Target, a DUF3349 domain-containing protein from Actinomycetes: MPTVPALEPQWLRETLAQVRAAYPGGIPDGDLDVVLAALWEGCSDRNFALVVETLTGVDRHVAYGVHVVAAARTASRERQRVAWVHAALAEHGWDPDAP

Starting antibody Fv, with heavy (HC) and light (LC) chains each numbered sequentially: VH: QVQLVQSGAEVRKPGASVKVSCKASGDTLSHIIISWVRQAPGQGLEWMGSIVVKYGIPAYAQKFQGRVTITADESTSTAYMELSSLRSEDTAIYYCARVAPSTKSMDSWGKGTLVTVSS VL: DIQMTQSPSTLSASIGDRVTITCRASEGISNDLAWYQQKPGKAPKLLIYKASTLQSGAPSRFSGSGSGTDFTLTISSLQPDDFATYYCQQGRTIPLTFGGGTKLEIK

This is the structural model for those sequences.
Amino acid sequence: MPTVPALEPQWLRETLAQVRAAYPGGIPDGDLDVVLAALWEGCSDRNFALVVETLTGVDRHVAYGVHVVAAARTASRERQRVAWVHAALAEHGWDPDAP
Amino acid sequence: QVQLVQSGAEVRKPGASVKVSCKASGDTLSHIIISWVRQAPGQGLEWMGSIVVKYGIPAYAQKFQGRVTITADESTSTAYMELSSLRSEDTAIYYCARVAPSTKSMDSWGKGTLVTVSS
Amino acid sequence: DIQMTQSPSTLSASIGDRVTITCRASEGISNDLAWYQQKPGKAPKLLIYKASTLQSGAPSRFSGSGSGTDFTLTISSLQPDDFATYYCQQGRTIPLTFGGGTKLEIK
Repeated sequence: MPTVPALEPQWLRETLAQVRAAYPGGIPDGDLDVVLAALWEGCSDRNFALVVETLTGVDRHVAYGVHVVAAARTASRERQRVAWVHAALAEHGWDPDAP
Repeated sequence: QVQLVQSGAEVRKPGASVKVSCKASGDTLSHIIISWVRQAPGQGLEWMGSIVVKYGIPAYAQKFQGRVTITADESTSTAYMELSSLRSEDTAIYYCARVAPSTKSMDSWGKGTLVTVSS
Repeated sequence: DIQMTQSPSTLSASIGDRVTITCRASEGISNDLAWYQQKPGKAPKLLIYKASTLQSGAPSRFSGSGSGTDFTLTISSLQPDDFATYYCQQGRTIPLTFGGGTKLEIK
């Protein structure tokens, strides 16, 4: 069978574009955990694992088993920082409640 | 553009509390972040804290932790700052400002609320 | 907390002068620095954000430079409207912090 290039879903492309717009110089050192926590709050664990894989290169199955737990812990412990990340993403069109 | 309207001047005795309001209006009010900054007579600017209005989640400067309470009403786009156990040194102008979330710069300011604490 | 140190605290200058004001952060803040102008009896006004980006409506004679810990605000040719107090503010970490201010006075 001929190889067909993998296509990223439109929601993933849009999400990553919004992250890049909020952090045009890249996510600052030490802020990746709160950015992932904010994204985790806005998507399913499966979709979050895809986001982690695309942003970091970590295999999505490892992300599902490890990064989901870490994101949930960070969201609980870093509520102020995560709220500011949500505000920055929302400034660039992020809406986790959109259909 | 965001406009911020603050409540009027207040006079209090030492030991009392004061609550100042800041109502936002204009475009793009979702996830608005309001900071409170005070300035004593002849002194510099001092950040007190902030709130992300949509979530009601405040952050405070350590100096004010325990005496300041910052709250918000999302339905009216209004933030509140309450300072308790007032002392004469708390006499100042209290500003609210909209913080741009990505840059953390304060790009729109209220006109300030004078709080005078005197016996 | 990140401490912001401004210098000088007071600066005397004449109309037409080139003026520089400096701000130093106690640790690296990349380009997360804002400059504000404040006139007596008025709220501060944002001039520059992200160290060097001029706020809409601010006069082009204002410019900012620097990254990391050392930053400058420059007024290329001082005008009468520019006599005010100037503050820097870091936006890298919460709590947000201001410099102590630089009062620019007419010589």

All complexes were modelled, and every binding outcome is a prediction from those models rather than a measurement.

## Step 1: HC I33→N

The predicted effect of HC I33→N on binding was a large reduction. The isoleucine in CDR-H1 had packed against target W84 and A87, whereas asparagine yielded no reliable bound model. A polar amide probably suited this nonpolar patch poorly. The starting design remained the parent.

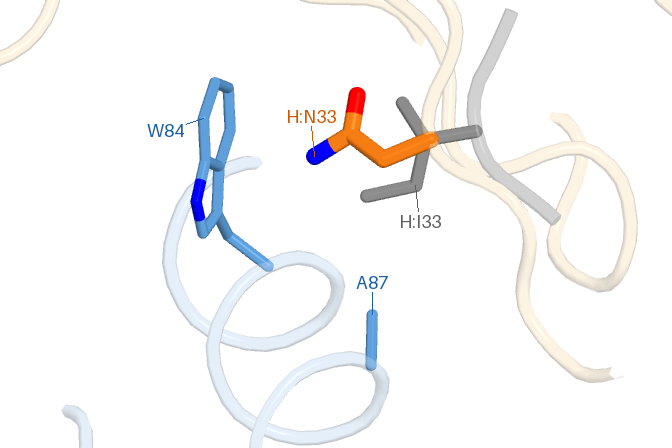
HC I33→N beside target W84 and A87, with the old side chain gray, the new one orange and target residues blue. In every panel, a dashed line is a polar contact in that particular model; the text follows the consensus of the predictions, so the two can differ.

## Step 2: HC K54→R

With HC K54→R, the modelled complex was about as stable as before. The CDR-H2 lysine had no consistent target contact, and arginine only grazed target D97, apparently too little for the opposite charges to matter. The swap was dropped.

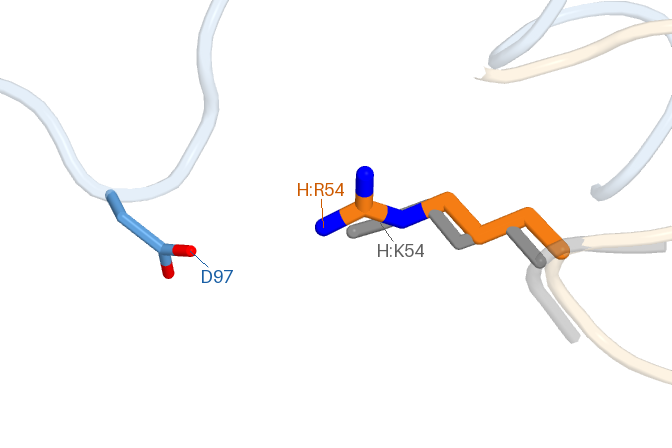
HC K54→R with target D97.

## Step 3: LC D32→Y

Predicted affinity following LC D32→Y turned out higher. The CDR-L1 aspartate had made no lasting contact, while tyrosine packed against target P28, a favorable pairing of aromatic and proline rings. LC R92 also gained a hydrogen bond to the target D29 backbone and a salt bridge with target D31. Removing a negative charge near this acidic stretch may have helped too. This design became the parent.

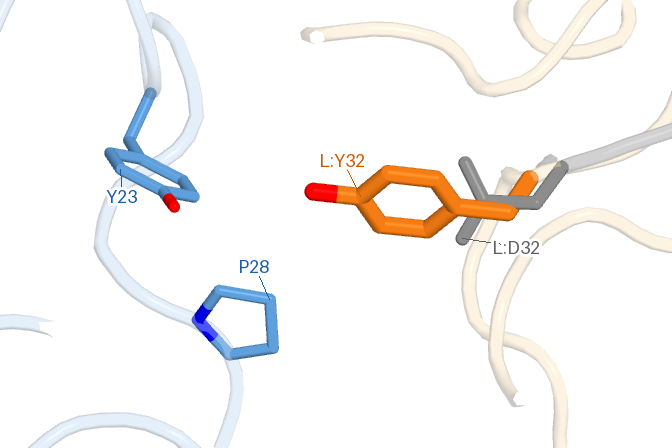
LC D32→Y with target Y23 and P28.

## Step 4: HC P58→H

Judged against the parent, HC P58→H reduced predicted binding. The backbone of this CDR-H2 proline had hydrogen-bonded to target Q80, which histidine merely brushed. HC S102 also lost its hydrogen bonds to target E91 and H92. Proline's rigidity may have held the backbone in a useful shape, and it was retained.

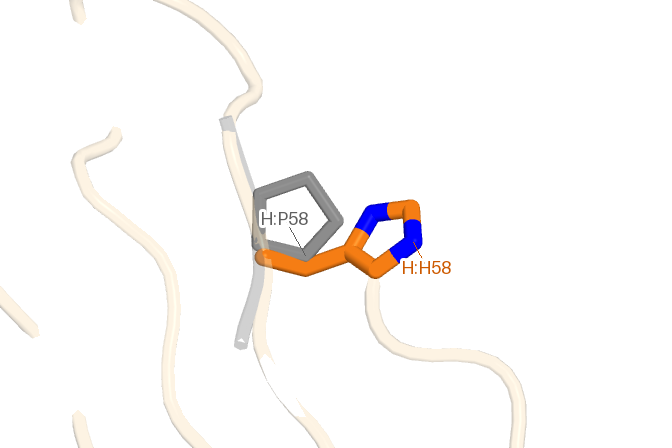
HC P58→H, with no target residue near enough to draw.

## Step 5: HC S102→D

Once the binder acquired HC S102→D, the modelled complex was less stable. The CDR-H3 serine had hydrogen-bonded to target E91 and H92, but aspartate kept only the link to H92. Its carboxylate probably repelled E91 and could not replace the hydroxyl as a donor. The parent stood.

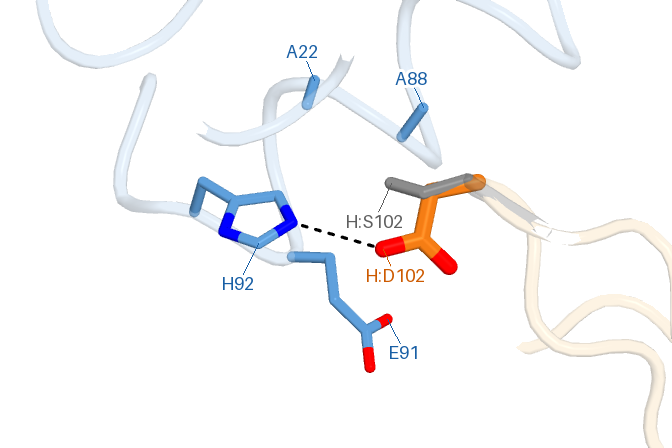
HC S102→D with target A22, A88, E91 and H92.

## Step 6: LC K50→L

Computed affinity rose after LC K50→L. The CDR-L2 lysine had only skimmed target P24, while leucine packed against it, plausibly a better match for the nonpolar ring. HC S102 gained a backbone hydrogen bond to target E91, and LC S30 and Y32 gained hydrogen bonds to the target G25 backbone. The swap joined LC Y32 in the new parent.

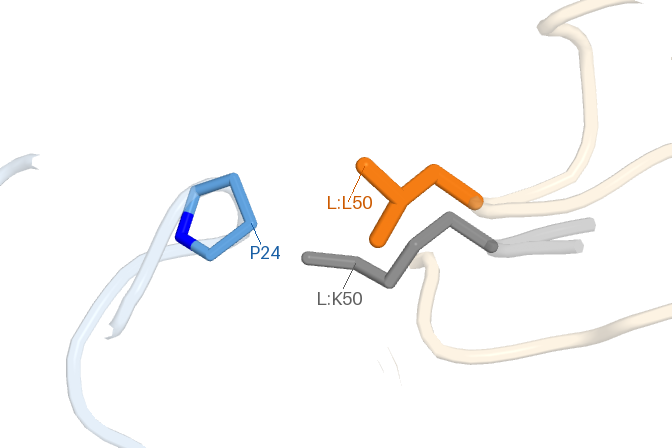
LC K50→L with target P24.

## Step 7: HC K54→R

On this parent, the predicted effect of HC K54→R was neutral. Neither side chain engaged the target consistently. HC V52 picked up packing against target W84 without evident benefit, and lysine stayed.

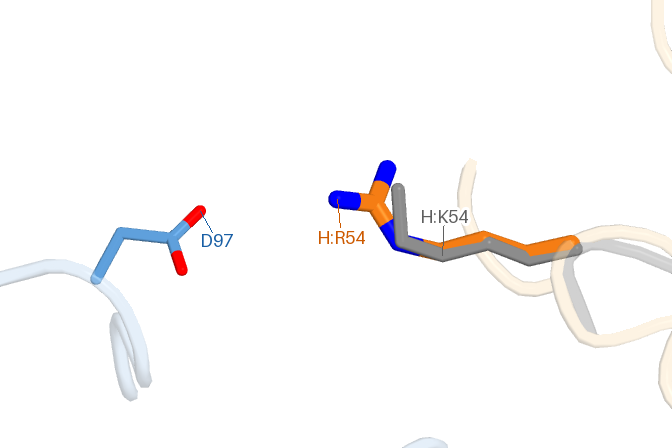
HC K54→R with target D97.

## Step 8: HC H31→I

Given HC H31→I, the complex was predicted to be roughly as stable as the parent's. Histidine and isoleucine both packed against target A87 and A90 from CDR-H1, suggesting that either could cover these small methyl groups. The swap was not kept.

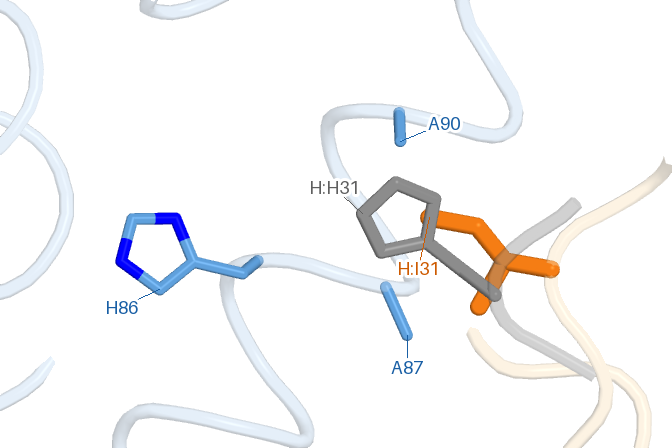
HC H31→I with target H86, A87 and A90.

## Step 9: HC P101→Y

Predicted affinity fell sharply following HC P101→Y. The CDR-H3 proline had lain against target A87, A88 and E91, and with tyrosine the binder could not be placed with confidence. The larger ring may have crowded the target helix, or the loop may have needed proline's constraint. Proline stayed.

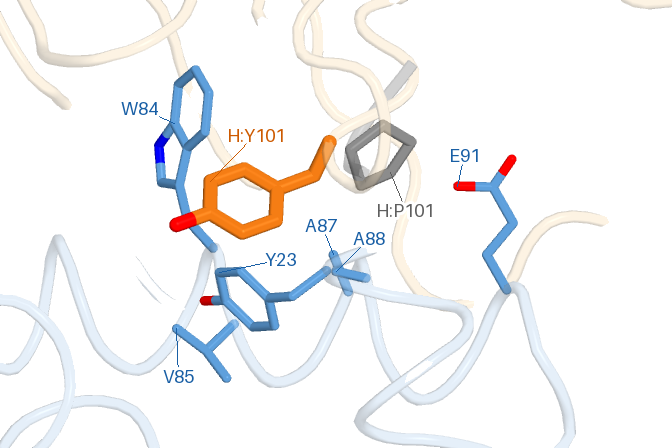
HC P101→Y with target W84, A87, A88 and E91.

## Step 10: HC S102→L

The computed effect of HC S102→L was weaker binding. In this parent, serine packed against target A22 and hydrogen-bonded to its backbone, as well as to target E91 and H92. Leucine packed against target A22 and A88 without those bonds, and its packing apparently did not compensate. LC S30 and Y32 also lost their contacts with target G25. The swap was discarded.

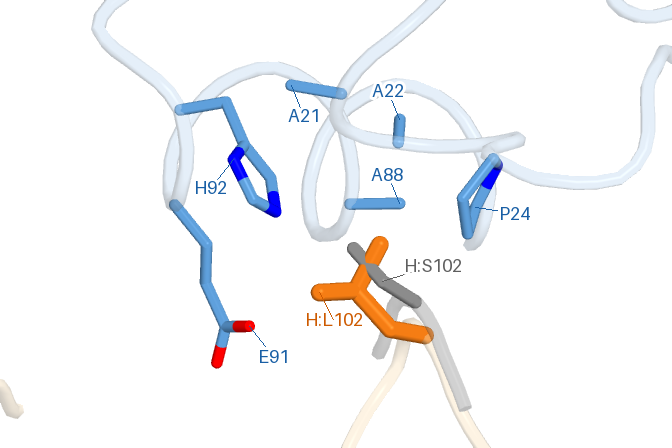
HC S102→L with target A22, A88, E91 and H92.

## Step 11: HC S102→Y

With HC S102→Y, modelled stability was about the same. Tyrosine gave up serine's contacts but packed against target Y23 and P24 and hydrogen-bonded to the target G25 backbone, while LC S30 and Y32 lost hold of G25. The gains seemed to offset the losses, and the parent was unchanged.

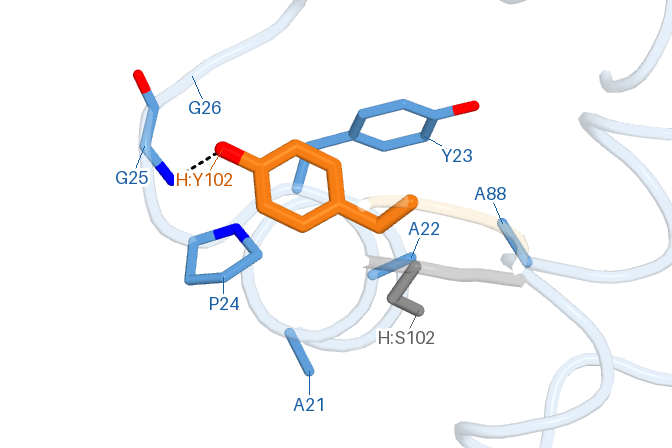
HC S102→Y with target Y23, P24 and G25.

## Step 12: LC Y32→D

Predicted affinity was lower after the reversion LC Y32→D. In this parent, tyrosine packed against target G25 and hydrogen-bonded to the backbone of target G25 and G26. The shorter aspartate made no persistent contact, supporting the value of tyrosine's reach toward this loop. Tyrosine stayed.

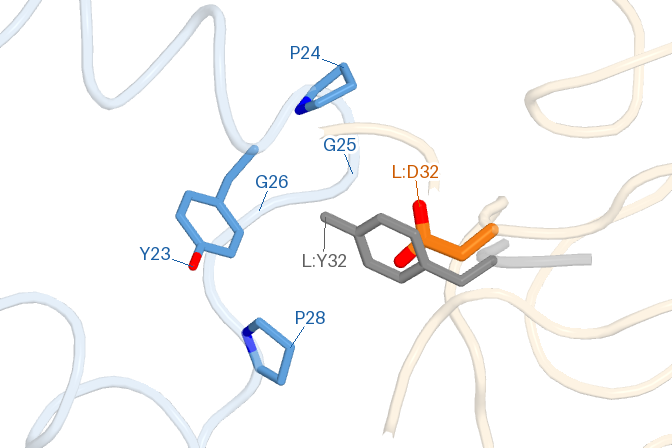
LC Y32→D with target G25, G26 and P28.

## Step 13: HC A100→G

Relative to the parent, HC A100→G had a neutral effect on predicted binding. The CDR-H3 alanine had only grazed target E91, and glycine had no stable contact, so the methyl group probably contributed little. The swap was set aside.

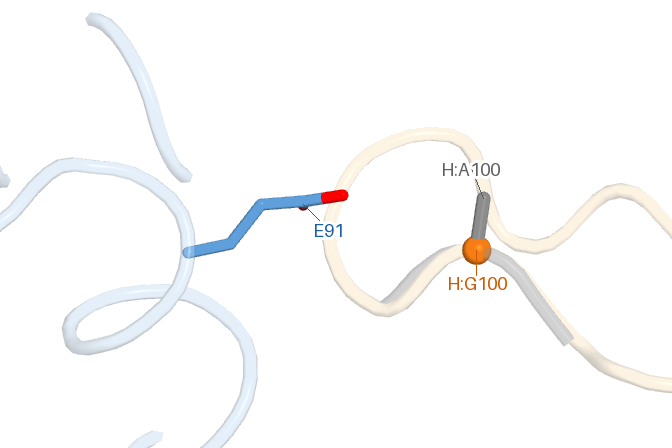
HC A100→G with target E91.

## Step 14: HC S102→V

Carrying HC S102→V, the modelled complex was about as stable as before. Valine traded serine's contacts for packing against target Y23. HC V52 gained packing against target W84, and LC S30 and Y32 lost their target G25 contacts. The contacts did not clearly explain why valine was tolerated when leucine was not. Serine remained in the parent.

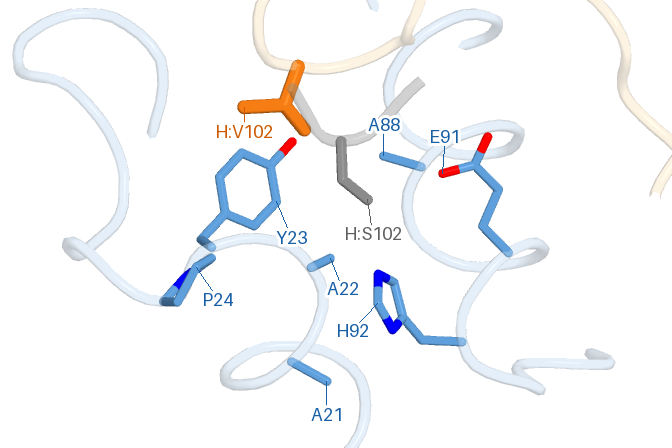
HC S102→V with target A22, Y23, E91 and H92.

## Step 15: HC S102→T

Computed affinity following HC S102→T turned out higher. Threonine preserved serine's hydrogen bonds to target E91 and H92 and its packing against target A22. It lost the bond to the A22 backbone but added packing against target P24, and LC L96 gained packing against target W84. Combining a hydroxyl with a methyl group probably suited this partly polar site. The LC contacts with target G25 disappeared, as with leucine, tyrosine and valine, so their loss did not distinguish the outcomes. This design became the parent.

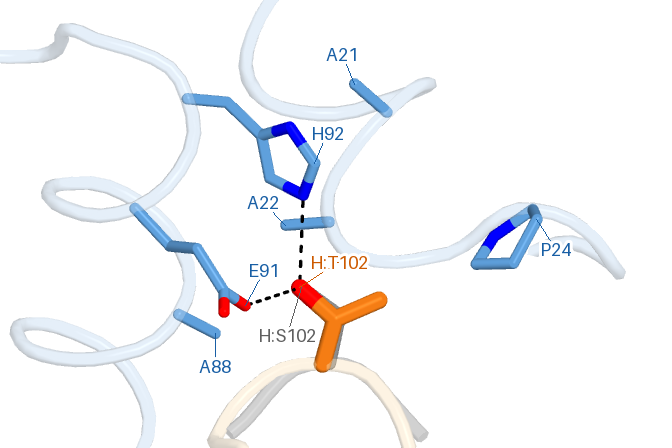
HC S102→T with target A22, P24, E91 and H92.

## Step 16: LC T93→N

The predicted effect of LC T93→N was neutral. Neither small polar residue made a sustained target contact from this CDR-L3 position, and the swap was not carried forward.

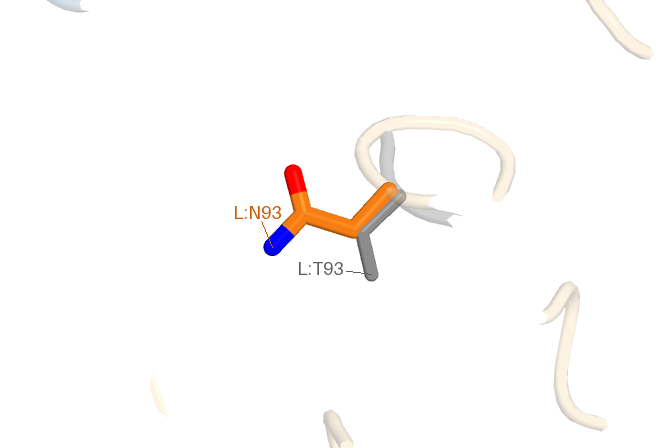
LC T93→N, with no target residue within drawing range.

## Step 17: HC I33→D

With HC I33→D, the modelled complex was far less stable. Aspartate made only glancing contact with target W84 and A87, where isoleucine had packed. HC H31 also lost its packing against target A87, and HC Y55 against target A83. As with asparagine, a polar group appeared unable to replace the hydrophobic contact. Isoleucine stayed.

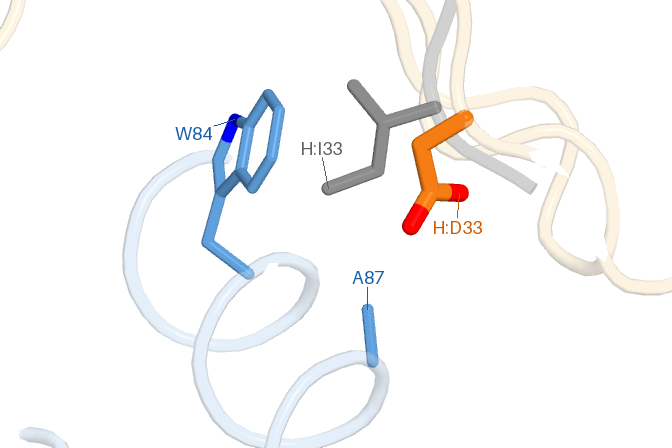
HC I33→D with target W84 and A87.

## Final design

The best design combined LC D32→Y, LC K50→L and HC S102→T, and was predicted to bind far better than the start, with a confidently modelled interface.

Final sequence: VH: QVQLVQSGAEVRKPGASVKVSCKASGDTLSHIIISWVRQAPGQGLEWMGSIVVKYGIPAYAQKFQGRVTITADESTSTAYMELSSLRSEDTAIYYCARVAPTTKSMDSWGKGTLVTVSS VL: DIQMTQSPSTLSASIGDRVTITCRASEGISNYLAWYQQKPGKAPKLLIYLASTLQSGAPSRFSGSGSGTDFTLTISSLQPDDFATYYCQQGRTIPLTFGGGTKLEIK

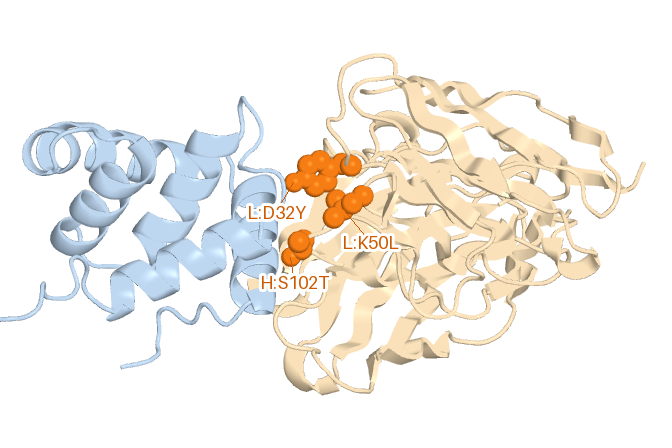
The final complex, with the target pale blue, the binder pale orange and side chains that differ from the start as orange spheres.

The predictions favored nonpolar packing along the target helix bearing A83, W84, A87 and A88, with isoleucine at HC 33 and proline at HC 101. HC V99, HC K104, LC I94 and LC L96 also packed against target W84, and HC V52 and Y55 against target A83, although these were never swapped. Proline was preferred to histidine at HC 58, where the backbone bonded to target Q80.

Target E91 and H92 took polar partners: HC R98 formed a salt bridge with E91, and threonine, the best residue tried at HC 102, offered both a hydroxyl while packing against target A22 and P24. Along the target loop from P24 to D29, the predictions favored tyrosine at LC 32, which ended against P28, with LC R92 pairing with nearby target D31. Leucine was favored over lysine at LC 50, though its P24 contact was not evident in the final model.

The predictions argued against asparagine or aspartate at HC 33, tyrosine at HC 101, aspartate or leucine at HC 102, and aspartate at LC 32. The swaps tried at HC 31, HC 54, HC 100 and LC 93 made little predicted difference.